# Designing a minibinder for a Methanospirillum CheY-like response regulator receiver domain

Target sequence: MIHSIQPDYHYFPGFIMRSSIHSPLPQSQIIQCSNYEKNQKSKYRVLLVDDDEDLLYVNQVFIERYEGFQVDTVSSVKMALEKLKQYSHNVIISDYDMPELNGIDFYKIVRSEGHITPFIIYSSKSRKEISLCHQIPDSLICLQKQTNVSQGCKELVTLIRQIIS

Starting binder: SLLEKNEKILKRLKRIYKLVKKELKQAKDEGNEEQYDEAKELLDILEEQIKIYKKKVKESKKSQ

Predicted complex (target, then binder):
Amino acid sequence: MIHSIQPDYHYFPGFIMRSSIHSPLPQSQIIQCSNYEKNQKSKYRVLLVDDDEDLLYVNQVFIERYEGFQVDTVSSVKMALEKLKQYSHNVIISDYDMPELNGIDFYKIVRSEGHITPFIIYSSKSRKEISLCHQIPDSLICLQKQTNVSQGCKELVTLIRQIIS
Amino acid sequence: SLLEKNEKILKRLKRIYKLVKKELKQAKDEGNEEQYDEAKELLDILEEQIKIYKKKVKESKKSQ
């Protein structure tokens, strides 16, 4: 069975594709391919933050099946902030409901530290429900979790690919 | 230990596999081709991962 061929790269028209490929194509790009280390060399780094370990695992495995993706998974805002000190990420995906600091708290910290990395709230709560408790900018992307695991995985990777492309 | 780590991953994989198998069955019963394809894609990935970790558990037991 074939994947849907309708990529939604127009789904977020205000987003500008960022090239997150660190190395411009050097004269030695053929050497990179022949060393085959490129098959494990991520072009796009995703930070996935959620206290549900099954959700972290299944989405990591699913997203990493796409060429050029590497997913860092963490189970708390504290651990997420440590990862952001270690690596530059192309997108941050965070649950809303987490102990101690929620996803909106995390978003505010990330922006206050000057990171402009695309940020997605990925929650069982809708944007409307979150807005009851917080003022959130229109530019903050909210994706509601599906109860169907496979549908959720597909929706998430589709959105990530639209944002990064 | 490596054995304990691999066994935990395998158990998680099998649990997720069961959930997605139910999703496949439900999509089939409802005639929902798109959801069926989505579930099938994930099941194929999980089957590969389960095969890998069954092998890793076996190898971890041998080196004890």
């Amino acid at each position: 069975m074939i994947h849907s061929i309708q990529p939604d790269y127009h789904y977020f028209p205000g987003f500008i594709m960022r090239s997150s490929i660190h190395s411009p194509l050097p004269q030695s790009q053929i050497i990179q391919c022949s060393n085959y280390e490129k098959n494990q060399k991520s072009k796009y780094r995703v930070l996935l933050v959620d206290d549900d370990e099954d959700l972290l695992y299944v989405n990591q495995v699913f997203i990493e099946r796409y060429e050029g993706f590497q997913v860092d998974t963490v189970s708390s805002v504290k651990m997420a902030l440590e990862k952001l000190k270690q690596y530059s990420h192309n997108v941050i995906i965070s649950d809303y409901d987490m102990p101690e600091l929620n996803g909106i708290d995390f978003y505010k910290i990330v922006r206050s530290e000057g990171h402009i990395t695309p940020f997605i709230i990925y929650s069982s709560k809708s944007r409307k429900e979150i807005s009851l408790c917080h003022q959130i900018p229109d530019s903050l992307i909210c994706l509601q979790k599906q109860t169907n695991v496979s549908q959720g995985c597909k929706e998430l990777v589709t959105l990530i690919r639209q944002i990064i492309s | 230990s490596l054995l304990e780590k691999n066994e935990k991953i395998l158990k998680r994989l099998k649990r997720i596999y069961k959930l997605v198998k139910k999703e496949l069955k439900q999509a089939k019963d409802e005639g929902n081709e798109e959801q069926y394809d989505e579930a099938k894609e994930l099941l194929d990935i999980l089957e590969e991962q389960i095969k890998i970790y069954k092998k890793k558990v076996k190898e971890s037991k041998k080196s004890q």

All structures and changes in binding described here are computed predictions, not measurements.

## 1. E23S/I45D

The binder's Glu23 packs against the target's Asn148 and Val149 and hydrogen-bonds to Ser150 and the Val149–Ser150 backbone. Binder Ile45 rests on the target's Val61, Phe62 and Arg65. Does E23S/I45D strengthen predicted binding over the starting design?

Result: No, predicted binding weakens sharply, and no reliable pose emerges. Serine may be too short for those hydrogen bonds, and aspartate puts charge against a largely hydrophobic patch. Either swap could be responsible.

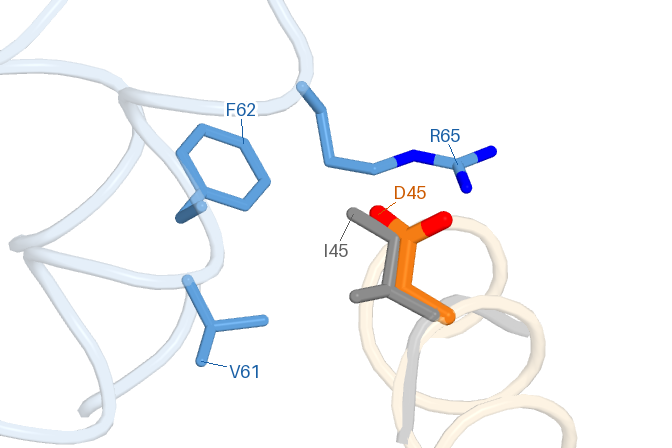
I45D overlaid on the earlier pose, with the old side chain gray, the new one orange, and target Val61, Phe62 and Arg65 blue. In every panel, a dashed line is a polar contact in that particular model; the text goes by what most predictions agree on, which may be fewer bonds.

## 2. Q49N

Gln49, on the binder's second helix, packs against target Val61. How does Q49N affect predicted binding?

Result: Negatively, so the starting design stays. Asn49 only grazes the target's Tyr57 and Val61, suggesting that this position needs a longer reach.

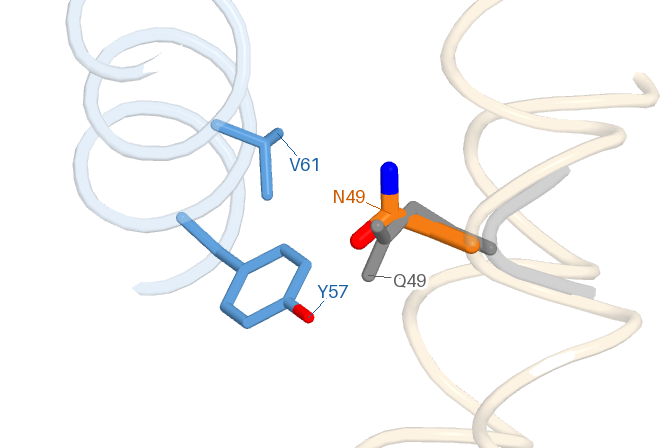
Q49N beside target Tyr57 and Val61.

## 3. Q49E

The same glutamine, lying against target Val61, becomes glutamate. Claim: this mutant and the starting design bind about equally in the model. True or false?

Result: False; the mutant is predicted to bind better, and Q49E is carried forward. Glu49 keeps the Val61 contact and forms a salt bridge with target Arg65, while binder Glu41 gains a hydrogen bond to target Tyr66. Adding negative charge near an arginine without losing length probably helps.

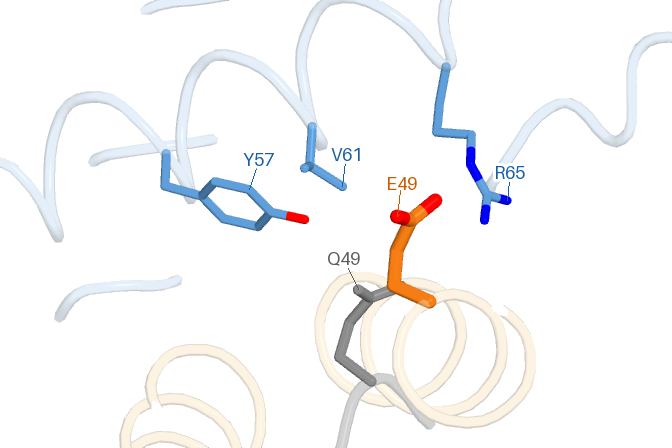
Q49E with target Tyr57, Val61 and Arg65.

## 4. K5E/Q35R/I45V

In the binder, Lys5 has no steady target contact, Gln35 brushes target Asn148 and Gln151, and Ile45 now packs on target Phe62 and Arg65. True or false: with K5E/Q35R/I45V, predicted binding falls below that of the best design so far.

Result: False; it improves, and all three swaps are kept. Arg35 packs against and hydrogen-bonds to target Gln151, Val45 touches target Val61 as well as Phe62 and Arg65, and Glu5 stays out of contact. Arginine's reach or valine's compact fit could explain the gain, but neither is tested alone.

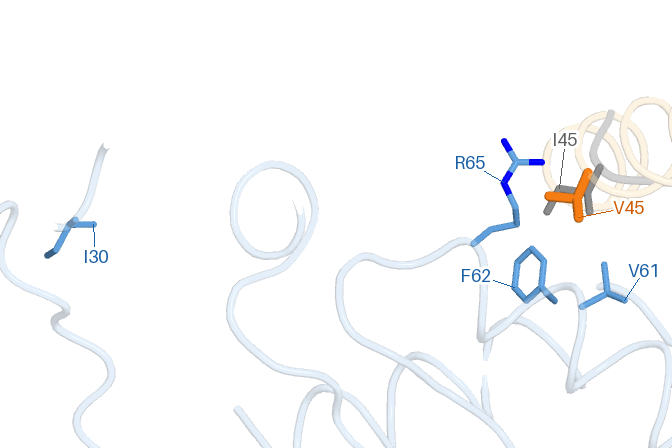
I45V with target Ile30, Val61, Phe62 and Arg65.

## 5. K51E

Binder Lys51 makes no lasting contact with the target. Does K51E bring stronger predicted binding than the best design so far?

Result: No; predicted binding is about the same, and the swap is not kept. Glu51 also lacks a partner, which is probably why reversing the charge matters little.

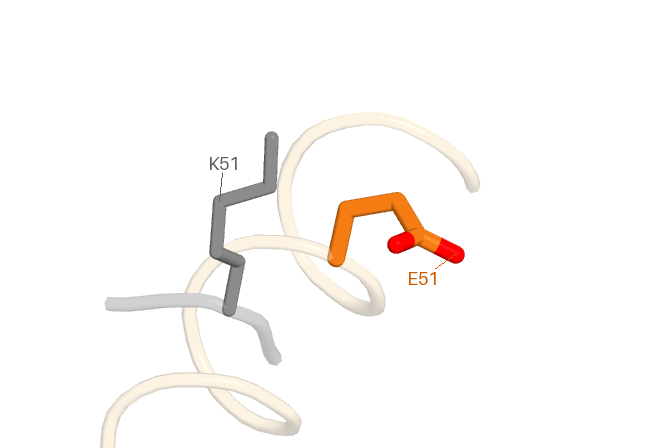
K51E, with no target residue near enough to draw.

## 6. L13I/R35N/E41Y

Binder Leu13 packs on target Tyr57, and binder Arg35 engages target Gln151. Binder Glu41 lies against the target's Phe62, hydrogen-bonds to Tyr66 and forms a salt bridge with Lys154. How does L13I/R35N/E41Y affect predicted binding?

Result: Very negatively; the mutant is discarded. Ile13 and Asn35 retain their predecessors' contacts, but Tyr41 trades its polar links for packing on target Phe62 and Arg65. The pose shifts, and despite new contacts elsewhere, binder Ile9 loses target Tyr57 while binder Leu42 and Val45 lose Phe62. E41Y is a plausible but unproven cause.

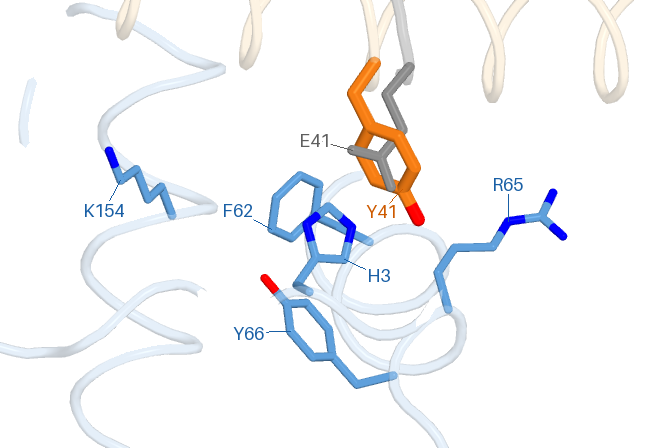
E41Y with target His3, Phe62, Arg65, Tyr66 and Lys154.

## 7. R15K/E23Y

Binder Arg15 forms a salt bridge with target Asp54, and binder Glu23 holds the target's Asn148–Ser150 stretch. Claim: R15K/E23Y and the best design so far bind about equally in the model. True or false?

Result: False; predicted binding is far worse, with no dependable pose. Lysine preserves the charge, so suspicion falls on tyrosine, whose bulky ring cannot mimic a carboxylate accepting backbone hydrogen bonds.

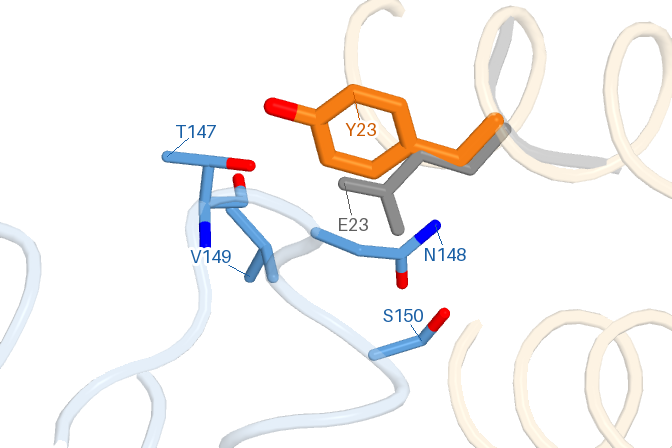
E23Y overlaid on the earlier pose near target Thr147, Asn148, Val149 and Ser150.

## 8. A39N

Binder Ala39 makes only glancing contact with target Ser150. True or false: with A39N, the binder is predicted to bind less well than the best design so far.

Result: True, and by a wide margin; the model cannot place it with confidence. So light a contact does not explain the loss, though asparagine may crowd a tight space or destabilize the helix.

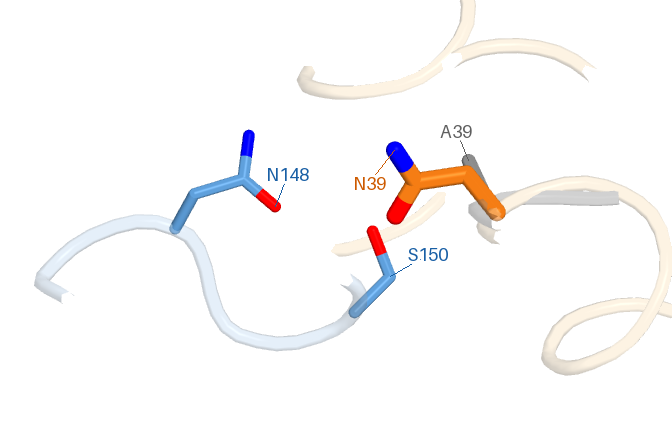
A39N overlaid on the earlier pose near target Asn148 and Ser150.

## 9. E41Q/V45D

Binder Glu41 touches the target's Phe62, Tyr66 and Lys154, while binder Val45 covers its Val61, Phe62 and Arg65. Does E41Q/V45D improve predicted binding over the best design so far?

Result: No, predicted binding drops steeply, leaving no trustworthy pose. Glutamine cannot form the salt bridge to Lys154, and aspartate is probably costly to bury against Val61 and Phe62, even beside an arginine.

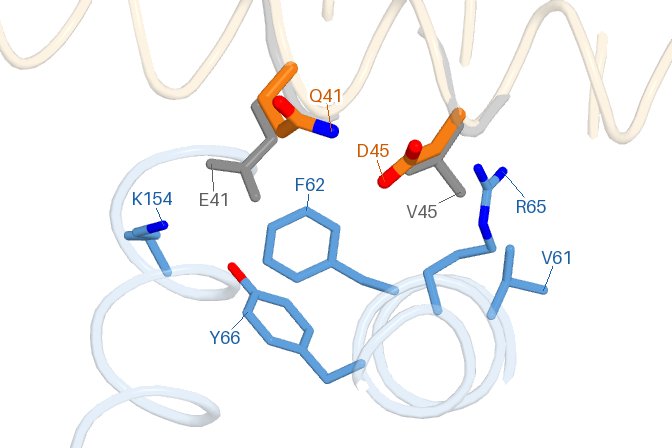
V45D and E41Q overlaid on the earlier pose near target Val61, Phe62, Arg65, Tyr66 and Lys154.

## 10. E23H/E38Q/E41Y

Three binder glutamates change: Glu23 at the target's Asn148–Ser150, Glu38 against its Ser150 and Lys154, and Glu41 at its Phe62, Tyr66 and Lys154. How is predicted binding affected?

Result: Very negatively, and the binder docks differently. His23 now hydrogen-bonds to target Asp54, Gln38 skims target Asp52 and Leu55, and Tyr41 meets target Val149 and the Thr147 backbone. Together, the glutamates apparently help set the original orientation.

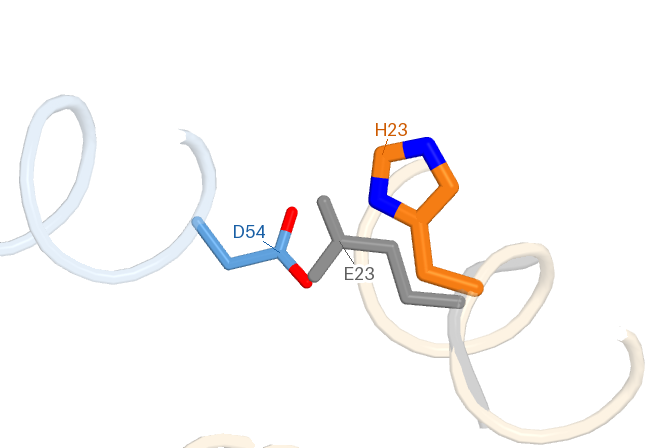
E23H near target Asp54, with the old binder overlaid on the new pose.

## 11. R12T/R15A/V20D

Binder Arg12 forms salt bridges with target Glu53 and Asp54 and packs on target Tyr57. Binder Arg15 also pairs with Asp54, and binder Val20 lightly touches target Val149 and Ser150. Claim: R12T/R15A/V20D leaves predicted binding about equal. True or false?

Result: False; the mutant is predicted to bind much worse, in another pose. Thr12 lands on target Ile31, while Ala15 and Asp20 make only faint contacts. Losing both arginines or placing charge beside Val149 could each contribute.

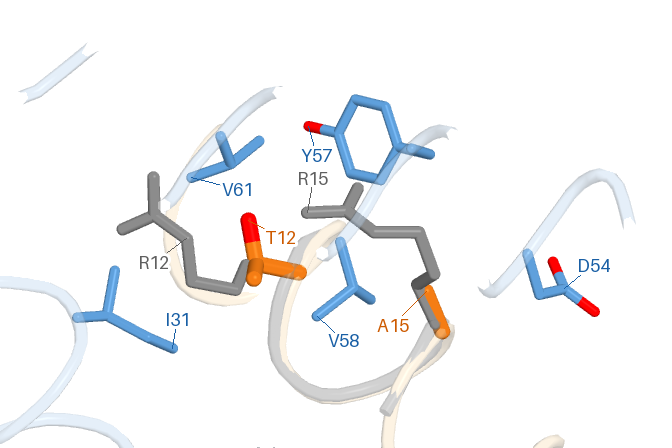
R12T and R15A with target Ile31, Asp54, Tyr57, Val58 and Val61, the old binder overlaid on the new pose.

## 12. R15Y

Here binder Arg15, paired with target Asp54, changes alone. True or false: with R15Y, predicted binding falls short of the best design so far.

Result: False; it is about as good, though the swap is not adopted. Tyr15 hardly reaches Asp54, so this salt bridge seems dispensable, perhaps because binder Arg12 can serve the same aspartate.

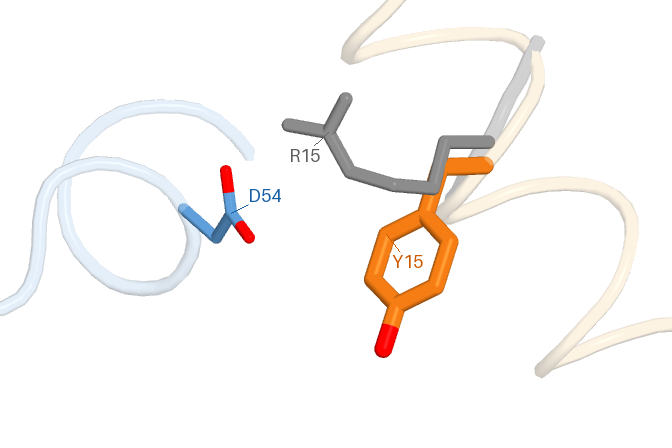
R15Y beside target Asp54.

## 13. E23Y/E48Y

Binder Glu23 hydrogen-bonds to the target's Val149 and Ser150, and binder Glu48 forms a salt bridge with target Arg65. Does E23Y/E48Y strengthen predicted binding over the best design so far?

Result: No, predicted binding is far weaker, and no convincing pose is found. Every mutant lacking Glu23 has fared badly, which implicates its hydrogen bonds, although other swaps always accompany the change.

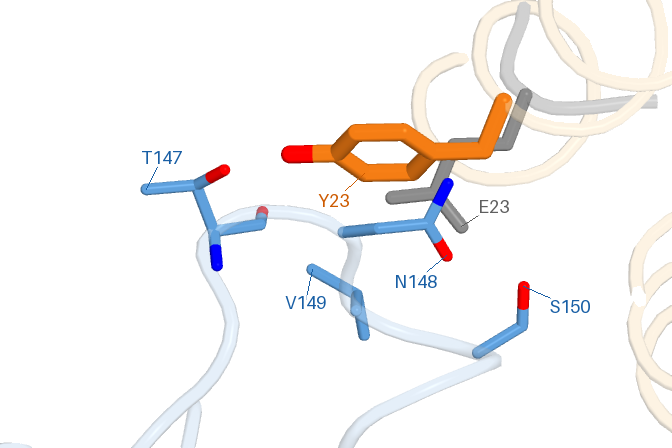
E23Y overlaid on the earlier pose beside target Thr147 through Ser150.

## 14. E41P/V45E

Binder Glu41 links to target Tyr66 and Lys154 and shares target Phe62 with binder Val45, which also touches target Val61 and Arg65. What does E41P/V45E do to predicted binding?

Result: It harms it greatly, and the pose becomes uncertain. Proline removes the polar links and may kink the second helix, while glutamate again brings charge to the hydrophobic patch.

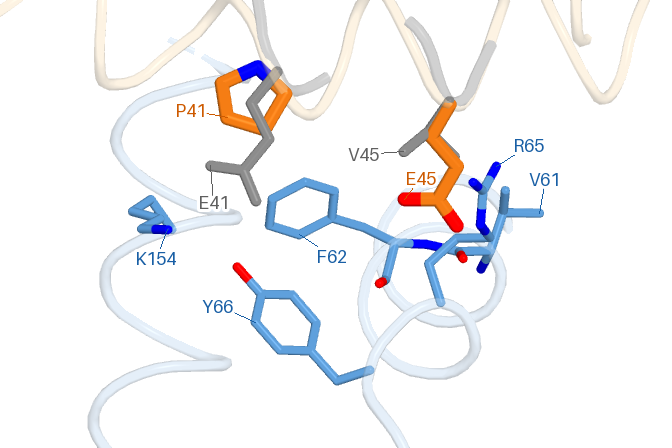
V45E and E41P overlaid on the earlier pose near target Val61, Phe62, Arg65, Tyr66 and Lys154.

## 15. L13A/D44E

Binder Leu13 rests on target Tyr57, whereas binder Asp44 has no stable target contact. Claim: L13A/D44E and the best design so far bind about equally in the model. True or false?

Result: False; the mutant is predicted to bind better, and both swaps are kept. Ala13 still touches Tyr57, and binder Ile16 now joins it, although binder Glu48 loses its salt bridge to target Arg65. Glu44 remains out of contact. Alanine may let the first helix settle closer, or glutamate may stabilize the second better than aspartate does.

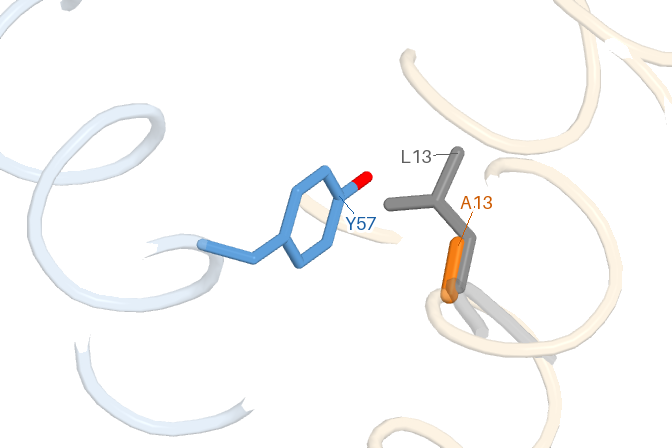
L13A against target Tyr57.

## 16. R15K

Binder Arg15 still forms its salt bridge with target Asp54. True or false: with R15K alone, the binder is predicted to bind less well than the best design so far.

Result: False; it is predicted to bind about as well, and Arg15 stays. Lys15 preserves the salt bridge. This tolerance points further toward E23Y as the problem in mutant 7.

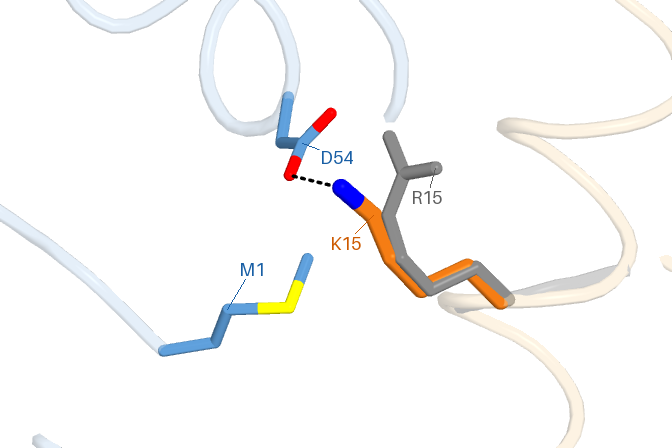
R15K with target Met1 and Asp54.

## 17. E38I/E49A

Binder Glu38 packs against target Ser150 and Lys154. Binder Glu49 now hydrogen-bonds to target Tyr57 and packs on target Val61. Does E38I/E49A bring stronger predicted binding than the best design so far?

Result: No, predicted binding weakens. Ile38 keeps its neighbours and adds target Gln151, but Ala49 loses Val61 and scarcely reaches Tyr57. That echoes Q49N, though removing negative charge near Lys154 may also hurt.

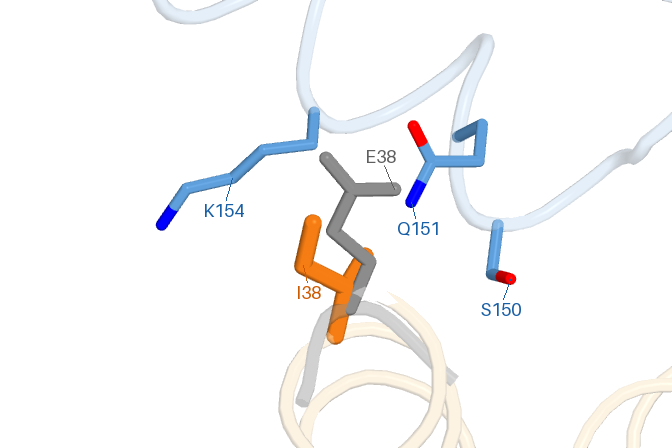
E38I with target Ser150, Gln151 and Lys154.

## The final design

Mutant 15 is the best overall. It carries K5E/L13A/Q35R/D44E/I45V/Q49E and is predicted to bind far better than the starting design, with a confidently modelled interface.

Final sequence: SLLEENEKILKRAKRIYKLVKKELKQAKDEGNEERYDEAKELLEVLEEEIKIYKKKVKESKKSQ

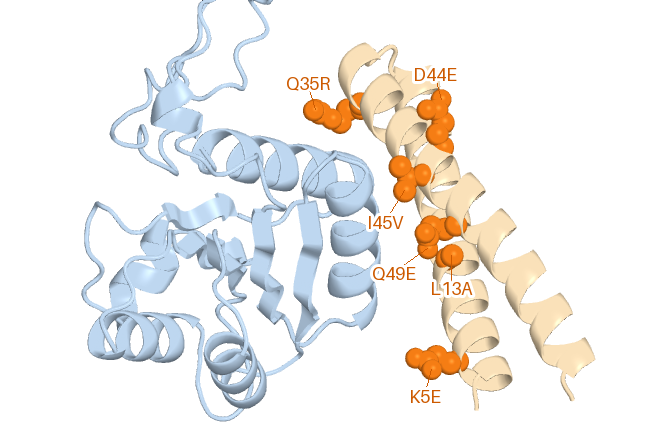
The final complex, target pale blue and binder pale orange, with side chains that differ from the start as orange spheres.

## What this target wants

The predictions favor a hydrophobic center. Binder Ile9, Ala13 and Ile16 meet target Tyr57, while binder Val20, Leu42 and Val45 spread over the target's Val58, Val61, Phe62 and Val149. Binder position 13 can be small, and position 45 suits a compact nonpolar side chain.

Around that center, the predictions favor binder Glu23 for the target's Val149–Ser150 backbone, Glu41 for its Tyr66 and Lys154, Arg12 for its Glu53 and Asp54, and Arg35 for its Gln151, although evidence for these comes from combined swaps. Single swaps support a long, acidic residue at binder position 49 and retaining the small Ala39. Positions 15 and 51 tolerate the changes tried.

The predictions argue against acidic residues at binder position 45, shorter ones at 49, asparagine at 39, and giving up Glu23 or Glu41.